Target, small ribosomal subunit protein uS9 from Candidatus Paceibacterota (possibly one domain of it): MPTGVYSEGVGRRKVATARVRLFSAAGDFVVNGVLAKDYFHSIPHAVKLFSHPLEVTGSKETVAVSARVSGSGIQSQLDAVIHGLSRALNKQNVEFHALLKQAGLLTRDDRMKETRKIGMGGKARRSRQSPRR
Starting binder, a nanobody: QVQLQESGGGLVQAGGSLRLSCAASGYTSSIAVAGWYRQAPGKEREFVAAIYASGRTLYADSVKGRFTISRDNAKNTVYLQMNSLKPEDTAVYYCAARFRRVPPPFYWGQGTQVTVSS

Here is the predicted structure of the unmutated complex.
């Protein structure tokens, strides 16, 4: 379990929130007291997804992560962890800012800036989600 | 101990080109990400470009389309091809790198001066 000095970032997705602590010593990625790979076992490729901010900053083998996450469903919680981790990395070293920004990890979801909800009424989505053979 | 050595800087006229090189030595593991930052007099150091072990690249908006970052894994060397240079590109250019198993922070070179005259 990681100890010592940490940088902290808070991430959000829908009602999900994650408090992510980043420790400057190699160690595990833990979410709510368990390994992140086990916590997110139901999400395909979760290890690649939650490791992405560490790969972008070249930190994958030099840090440990502890996250406390709550709210919403498991996918939203994963997104909140990714967002919080990216913000923690941004605080740890100002030079990571450009790397994280260019990878889209510091901005809120691009879908929040899109107008797809404006152009789509309720019943149209249900028709589009009807099963196909 | 890790050392990064830049070369290729100099004086060039606007519209010209330069190619910067950054050679890494003394490392115990492979480069995870490497890149270039620059600092003009009286300004904060700013990001220019980065390249990952995968070959993926990132660029600052101010240099997209003009600068190309590349890497020679066999020589452990990173390059910055700078075309269509402008007086605003005048700065000390620093190579920076992270290594897979080396703790933070970034390693930095000494810097190489690039001066673009109008």
């Amino acid at each position: 379990m990681p100890t010592g000095v940490y940088s902290e970032g808070v991430g959000r997705r829908k009602v999900a929130t994650a408090r992510v602590r980043l420790f400057s010593a190699a160690g595990d990625f833990v979410v709510n007291g368990v390994l992140a790979k086990d916590y997110f076992h139901s999400i395909p490729h979760a290890v690649k997804l939650f490791s992405h901010p560490l790969e972008v900053t070249g930190s994958k083998e030099t840090v440990a992560v502890s996250a406390r996450v709550s709210g919403s469903g498991i996918q939203s919680q994963l997104d909140a962890v990714i967002h919080g981790l990216s913000r923690a990395l941004n605080k740890q070293n100002v030079e990571f800012h450009a790397l994280l920004k260019q990878a889209g990890l510091l901005t809120r979801d691009d879908r929040m800036k899109e107008t797809r909800k404006i152009g789509m009424g309720g019943k149209a989505r249900r028709s589009r989600q009807s099963p196909r053979r | 101990q890790v050392q990064l050595q830049e070369s290729g800087g100099g004086l060039v006229q606007a519209g010209g080109s330069l190619r910067l090189s950054c050679a890494a030595s003394g490392y115990t593991s492979s480069i995870a990400v490497a890149g270039w930052y620059r600092q003009a007099p009286g300004k904060e150091r700013e990001f220019v470009a980065a390249i990952y072990a995968s070959g993926r690249t990132l660029y600052a908006d101010s240099v997209k389309g003009r600068f190309t970052i590349s890497r020679d894994n066999a020589k452990n060397t990173v390059y910055l091809q700078m075309n269509s240079l402008k007086p605003e590109d005048t700065a000390v250019y620093y190579c920076a790198a992270r290594f897979r198993r080396v703790p933070p922070p970034f390693y930095w070179g000494q810097g190489t001066q690039v001066t673009v005259s109008s």

Residues are numbered straight along each chain, so the nanobody numbers are not Kabat or IMGT numbers. No binding was measured here: both the structures and the effects of the edits are computed by a prediction model.

The site on uS9 has three parts: a helix carrying His52, Glu55, Val56 and Thr57; the loop after it, with Gly58, Ser59, Glu61 and Thr62; and a second helix running from Glu95 through Phe96, Ala98 and Leu99 to Gln102 and Ala103. It mixes acidic side chains with greasy patches. In the starting model, the binder's CDR3 arginines covered the loop: Arg100 and Arg101 formed salt bridges with Glu61, while Arg98 hydrogen-bonded to Ser59, Thr62 and the backbone of Gly58 and lay against Phe96. Tyr52 and Leu58 in CDR2 met Val56 and the Leu99/Gln102 face. Framework residues Tyr37, Arg45, Phe47 and Trp108 lined the second helix. Each step below edits the best design so far, which I'll call the template.

Step one was V33I/Y59W/P105S, one edit in each CDR, and predicted affinity fell, so the template stayed as it was. In the template, Val33 (CDR1) lightly touched the target's Thr57 and Gly58, Tyr59 (CDR2) grazed Gln102, and Pro105 (CDR3) sat near Asn93. The model did not settle on a reliable arrangement for the variant, so its new contacts can't be read. All three residues were peripheral, and the contacts don't say which edit did the harm.

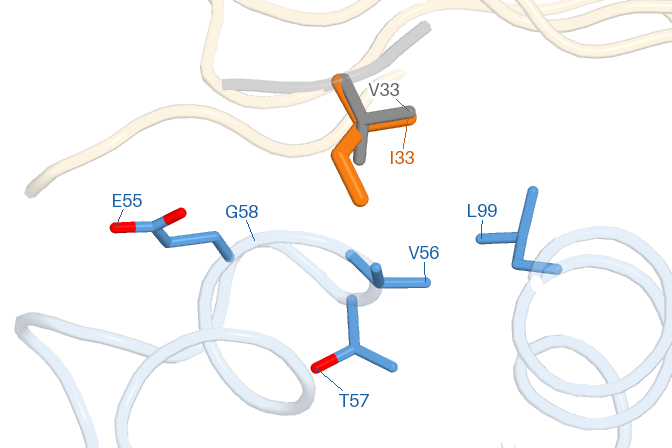
V33I, with the old side chain in gray, the new one in orange and target residues Glu55, Val56, Thr57, Gly58 and Leu99 in blue. These views use one predicted model apiece and draw its polar contacts as dashes; the description keeps to bonds found in a majority of the models.

Next came A50L/R98A/F99W. The predicted effect was strongly negative, and the template was kept. Ala50 (CDR2) only brushed Leu99, and Phe99 (CDR3) had no steady target contact. Arg98 was the busy one, with its hydrogen bonds to the loop and its packing against Phe96. Alanine has no polar group to replace those bonds, which may explain much of the drop, though the other two edits came along and the variant's pose was too uncertain to check.

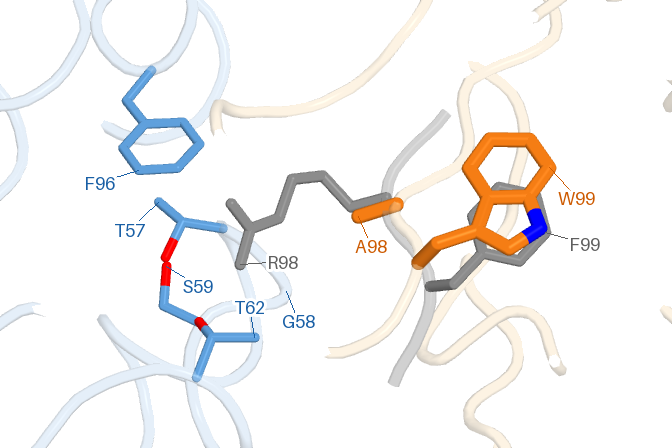
R98A and F99W, drawn with target residues Thr57, Gly58, Ser59, Thr62 and Phe96.

The third step, Y52N/Y59F/R98N, made the design far more likely to bind, by the model, and all three edits went into the template. On contacts alone that is surprising. Tyr52 gave up its hydrogen bond to the backbone of Val56, and Asn52 merely neared Glu55. Arg98 gave up its bonds to Gly58, Ser59 and Thr62, and the shorter Asn98 made one to the backbone of Thr57. In return, Phe59 made a backbone hydrogen bond to Gln102, Val33 sat firmly against Thr57 and Gly58, and Pro104 reached Phe96. The listed contacts don't fully account for so large a gain, and nothing here separates the three edits.

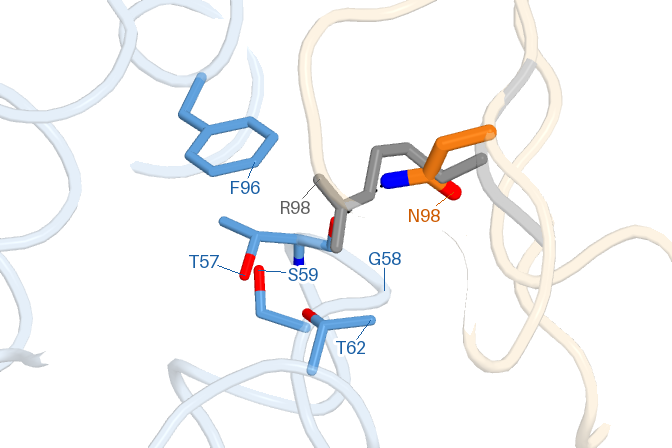
R98N, drawn with target residues Thr57, Gly58, Ser59, Thr62 and Phe96.

V33L/N52Y/P103F followed, and predicted binding was much weaker; none of it was kept. Leu33 held the same Thr57 and Gly58 contacts as valine. Tyr52 was back, and so was its hydrogen bond to the backbone of Val56, yet that did not rescue the design. Phe103 replaced a proline that had lightly touched Thr62 and landed on Ser24 instead. Elsewhere, Leu58 lost Ala103, Pro104 lost Phe96, and Phe106 lost its backbone hydrogen bond to Glu95. One possible reading is that the bulkier side chains disturbed the neighboring contacts.

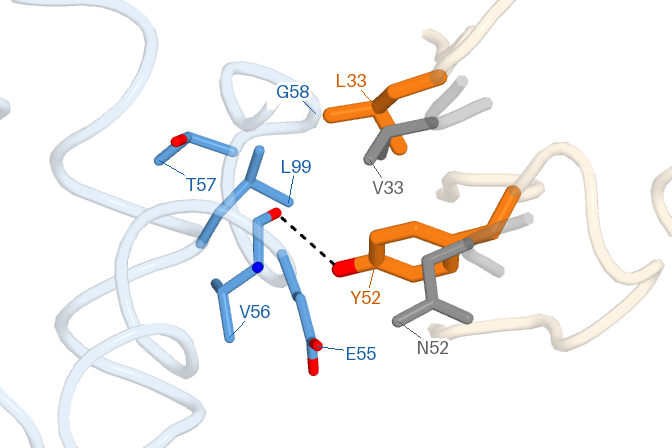
V33L and N52Y, drawn with target residues Glu55, Val56, Thr57, Gly58 and Leu99.

Step five tried L58F/R100H/P104L, and predicted affinity dropped sharply, leaving the template unchanged. Leu58 (CDR2) had been nestled among Leu99, Gln102 and Ala103, Arg100 (CDR3) was paired with Glu61, and Pro104 rested on Asn93 and Phe96. The variant gave no dependable pose. The likeliest single cost is at 100, since histidine is shorter than arginine and mostly uncharged at neutral pH, a poor stand-in opposite a glutamate.

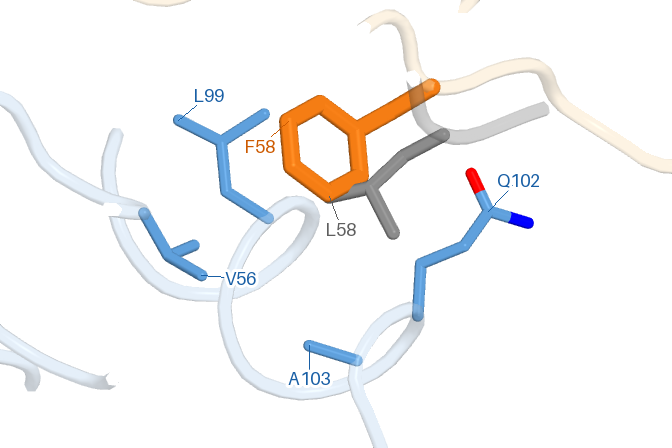
L58F, drawn with target residues Val56, Leu99, Gln102 and Ala103.

With A50W/L58M/F106S, the model again put the variant far below the template, which carried on unedited. Ala50 only skimmed Leu99, and Leu58 was in its Leu99/Gln102/Ala103 spot. Phe106, near the end of CDR3, packed against Glu95, Phe96 and Leu99 and also made a backbone hydrogen bond to Glu95. Serine is small and polar, so it would probably give up most of that nonpolar packing. The placement of the variant was uncertain, and the three effects can't be split.

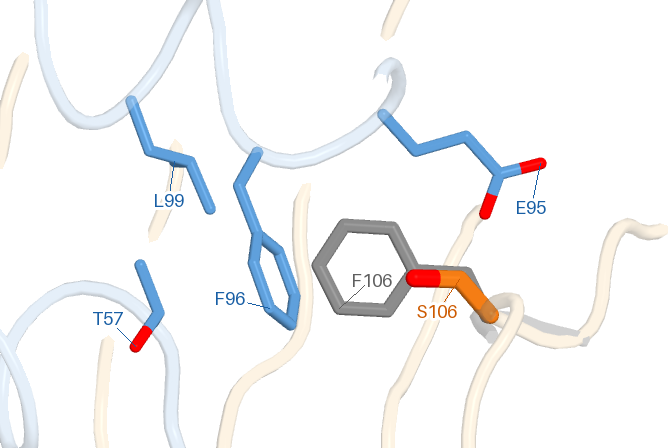
F106S laid onto the earlier design's pose, with target residues Thr57, Glu95, Phe96 and Leu99.

Step seven was N52L/F59Y/N98R. Predicted binding was stronger, and the three edits joined the template. Leu52 now packed against Glu55 and Val56, where asparagine had scarcely made contact. Arg98 bonded to the backbones of Thr57 and Gly58 and to Ser59, and lay on Phe96 again. Tyr59 only grazed Gln102, and Leu58 kept Ala103 but lost Leu99 and Gln102. Positions 59 and 98 were now back to their starting residues, so this template differed from the starting binder only by Y52L. Nonpolar leucine plausibly suits the greasy side of Val56.

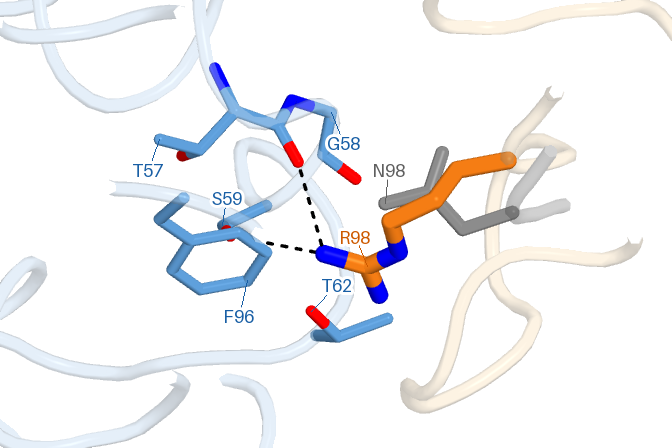
N98R, drawn with target residues Thr57, Gly58, Ser59, Thr62 and Phe96.

L52I/R56Q/R100L was next, and it was less likely to bind, by the model, so nothing was carried over. Ile52 kept the contacts with Glu55 and Val56, and Gln56 kept the hydrogen bond to His52 but not the packing on it. Leu100 was the clear break: it had no steady target contact, where Arg100 had been salt-bridged to Glu61. Losing that charge pair is the simplest explanation, though the edits were made together.

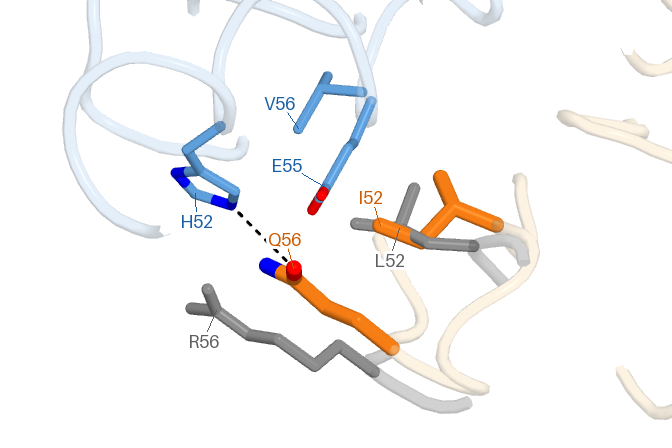
L52I and R56Q, drawn with target residues His52, Glu55 and Val56.

R56H/R98T/P104T had a strongly negative predicted effect, and the template stood. His56 lost touch with the target's His52, which Arg56 had both hydrogen-bonded and packed against. Thr98 only brushed Thr57 and Gly58, and Thr104 dropped the light contacts proline had made with Asn93 and Phe96. Threonine is too short to replace arginine's several hydrogen bonds, which probably hurt, but all three positions lost something.

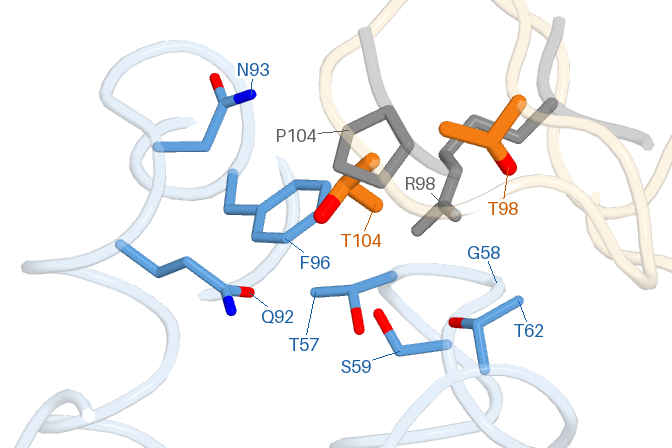
R98T and P104T, drawn with target residues Thr57, Gly58, Ser59, Thr62, Gln92, Asn93 and Phe96.

In step ten, L58F/R100N/P104L, predicted affinity fell a long way, and the template was retained. Phe58 actually touched more than leucine had, adding Gln102 to Ala103. Asn100, however, only came near Glu61, and Leu104 had no steady partner. Phe47 also lost Leu99, and Phe106 its backbone hydrogen bond to Glu95. Asparagine carries no charge to pair with Glu61, which probably outweighed the extra contact at 58.

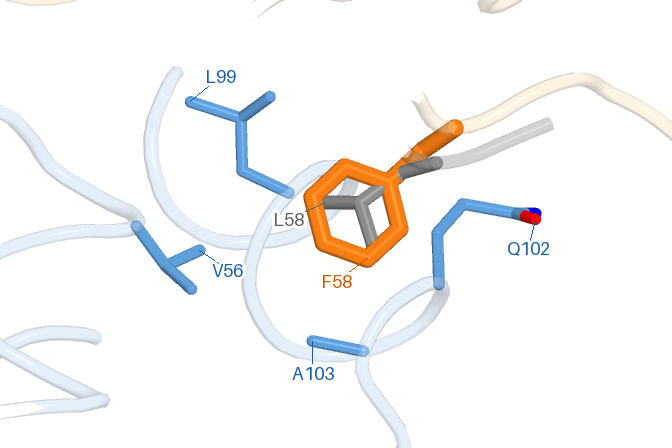
L58F, drawn with target residues Val56, Leu99, Gln102 and Ala103.

Then S54R/R98I/R100Y, for which predicted binding was far weaker; the template did not change. Arg54 (CDR2) turned serine's hydrogen bond with Glu55 into a salt bridge, but it also sat close to Lys60, another positive charge. Ile98 still packed on Gly58 and Phe96 but had no hydrogen bonds to offer, and Tyr100 barely met Glu61. Trading two arginines for uncharged residues beside an acidic loop likely cost more than the new salt bridge returned.

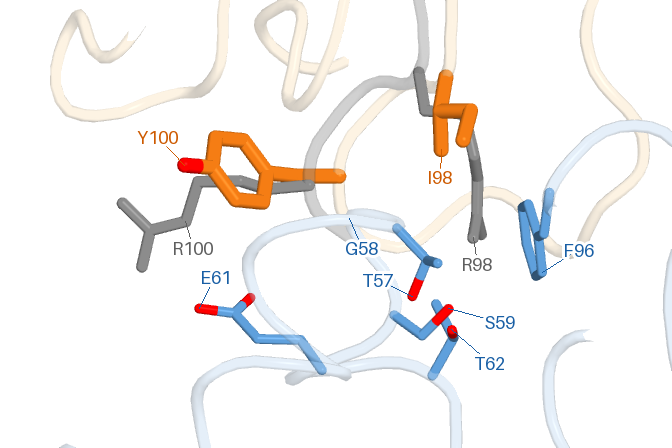
R98I and R100Y, drawn with target residues Thr57, Gly58, Ser59, Glu61, Thr62 and Phe96.

L52D/R56K/R100M also fell far short of the template in the prediction and was dropped. Asp52 replaced leucine's packing with a negative charge close to Glu55, also negative. Lys56 kept the positive charge but hardly reached His52, and Met100 only skimmed Glu61. Repulsion at 52 and the missing salt bridge at 100 are both reasonable suspects, and this step can't rank them.

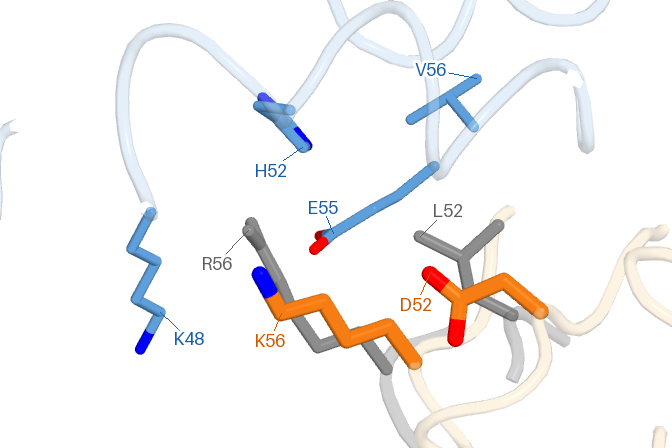
L52D and R56K, drawn with target residues Lys48, His52, Glu55 and Val56.

The following step combined V33G/L52I/R101Y, and the model judged it much less likely to bind, so the template remained. Val33 had packed on Gly58, Leu52 on Glu55 and Val56, and Arg101 had shared Glu61 with Arg100. No trustworthy pose came out. Tyrosine can't supply the positive charge that Arg101 gave Glu61, and that may be part of the loss.

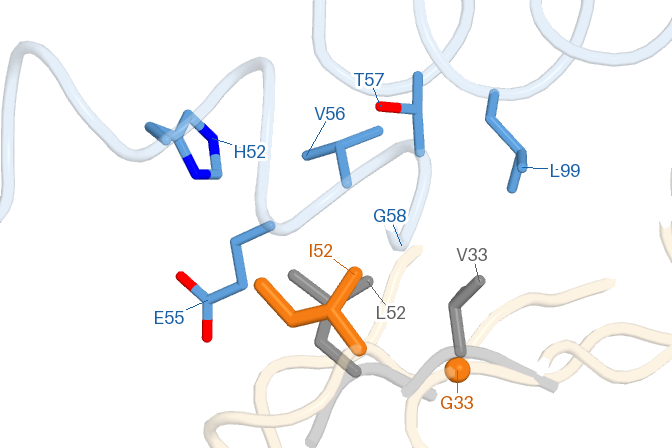
L52I and V33G laid onto the earlier design's pose, with target residues His52, Glu55, Val56, Thr57, Gly58 and Leu99.

L58I/R98T/R100H came after that, with a large predicted loss of affinity and no change to the template. Ile58 swapped Ala103 for Gln102. Thr98 was again reduced to light contact with Thr57 and Gly58, and His100 hardly engaged Glu61. The weakened polar and charged contacts on the loop are the likelier cause.

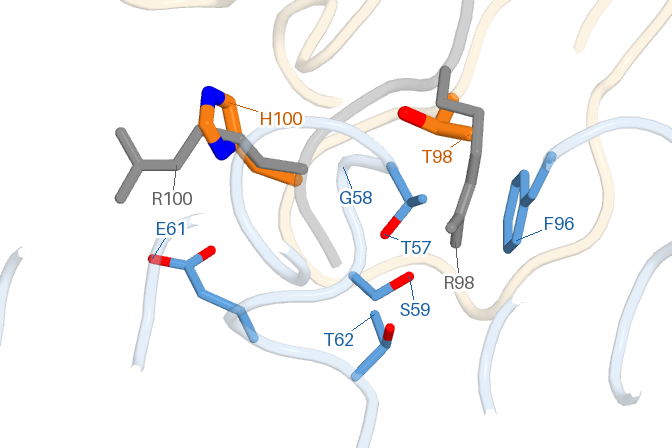
R98T and R100H, drawn with target residues Thr57, Gly58, Ser59, Glu61, Thr62 and Phe96.

Step fifteen was A32N/L52Y/F106L. Its predicted effect was heavily negative, and the template held. Ala32 (CDR1) had packed on Gly58, Leu52 on Glu55 and Val56, and Phe106 on Glu95, Phe96 and Leu99. The model was unsure where the variant sat, so the contacts can't settle the cause. Leucine at 106 is still greasy but lacks phenylalanine's aromatic ring, which may matter beside Phe96.

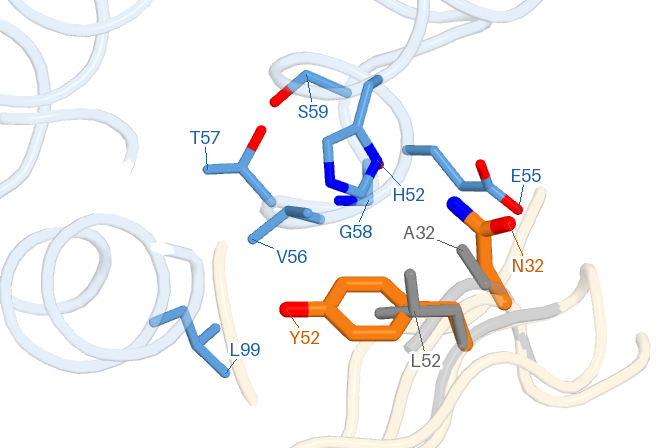
L52Y and A32N laid onto the earlier design's pose, with target residues His52, Glu55, Val56, Thr57, Gly58, Ser59 and Leu99.

Last was R98A/R100N/F106N, and predicted binding was again far weaker, so the template finished unchanged. The edits hit three well-connected CDR3 residues at once: Arg98 on the loop and Phe96, Arg100 on Glu61, and Phe106 on the second helix. With no reliable pose, the most I'd infer is that small or uncharged polar side chains can't replace that mix of charge and aromatic packing.

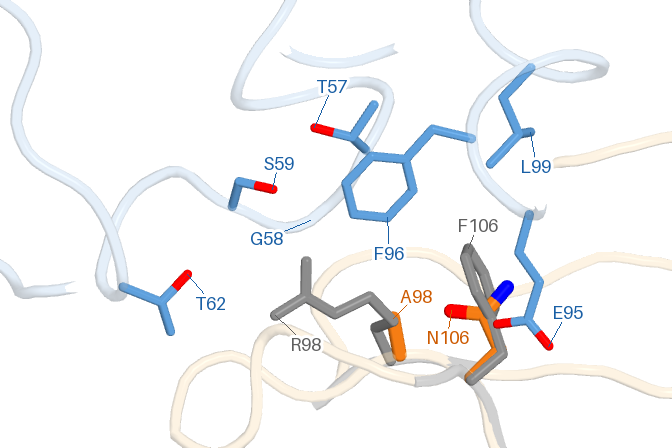
F106N and R98A laid onto the earlier design's pose, with target residues Thr57, Gly58, Ser59, Thr62, Glu95, Phe96 and Leu99.

The best design overall was therefore the template from step seven, predicted to bind far better than the starting binder and separated from it by Y52L alone: QVQLQESGGGLVQAGGSLRLSCAASGYTSSIAVAGWYRQAPGKEREFVAAILASGRTLYADSVKGRFTISRDNAKNTVYLQMNSLKPEDTAVYYCAARFRRVPPPFYWGQGTQVTVSS

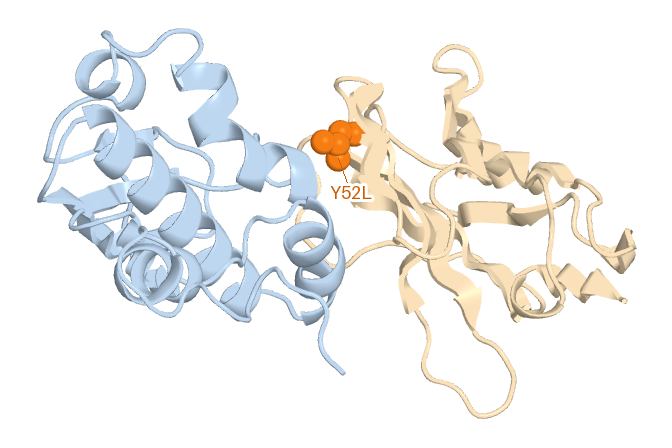
The whole final complex, with the target in pale blue, the binder in pale orange and the side chains that differ from the start as orange spheres.

So what does this site want? The best-isolated lesson is at 52, where the predictions favor leucine over the original tyrosine, set against Val56 and Glu55. Tyrosine did poorly both times it returned, although in company, and aspartate put a negative charge near Glu55. Isoleucine kept the packing, but its two tries were clouded by arginine losses.

On the loop, the predictions favor keeping arginine at 100 and 101 for Glu61. Every replacement at 100 came with a loss, and so did the one at 101, always alongside other edits. Arg98 suits the Thr57 to Ser59 stretch and Phe96; alanine, threonine and isoleucine there all accompanied large losses. Asparagine at 98 was part of one improved design, so arginine is preferred rather than strictly required.

Against the second helix, the predictions favor phenylalanine at 106 and leucine at 58, with Phe47 and Trp108, never edited, as support. Keep Val33 and Ala50 modest in size, and keep Arg56 near His52, though the evidence at these three is only from mixed steps. Position 59 accepted either tyrosine or phenylalanine in improved designs. Above all, avoid adding negative charge near Glu55, Glu61 or Glu95, and don't trade the CDR3 arginines for neutral residues just to gain a little packing elsewhere.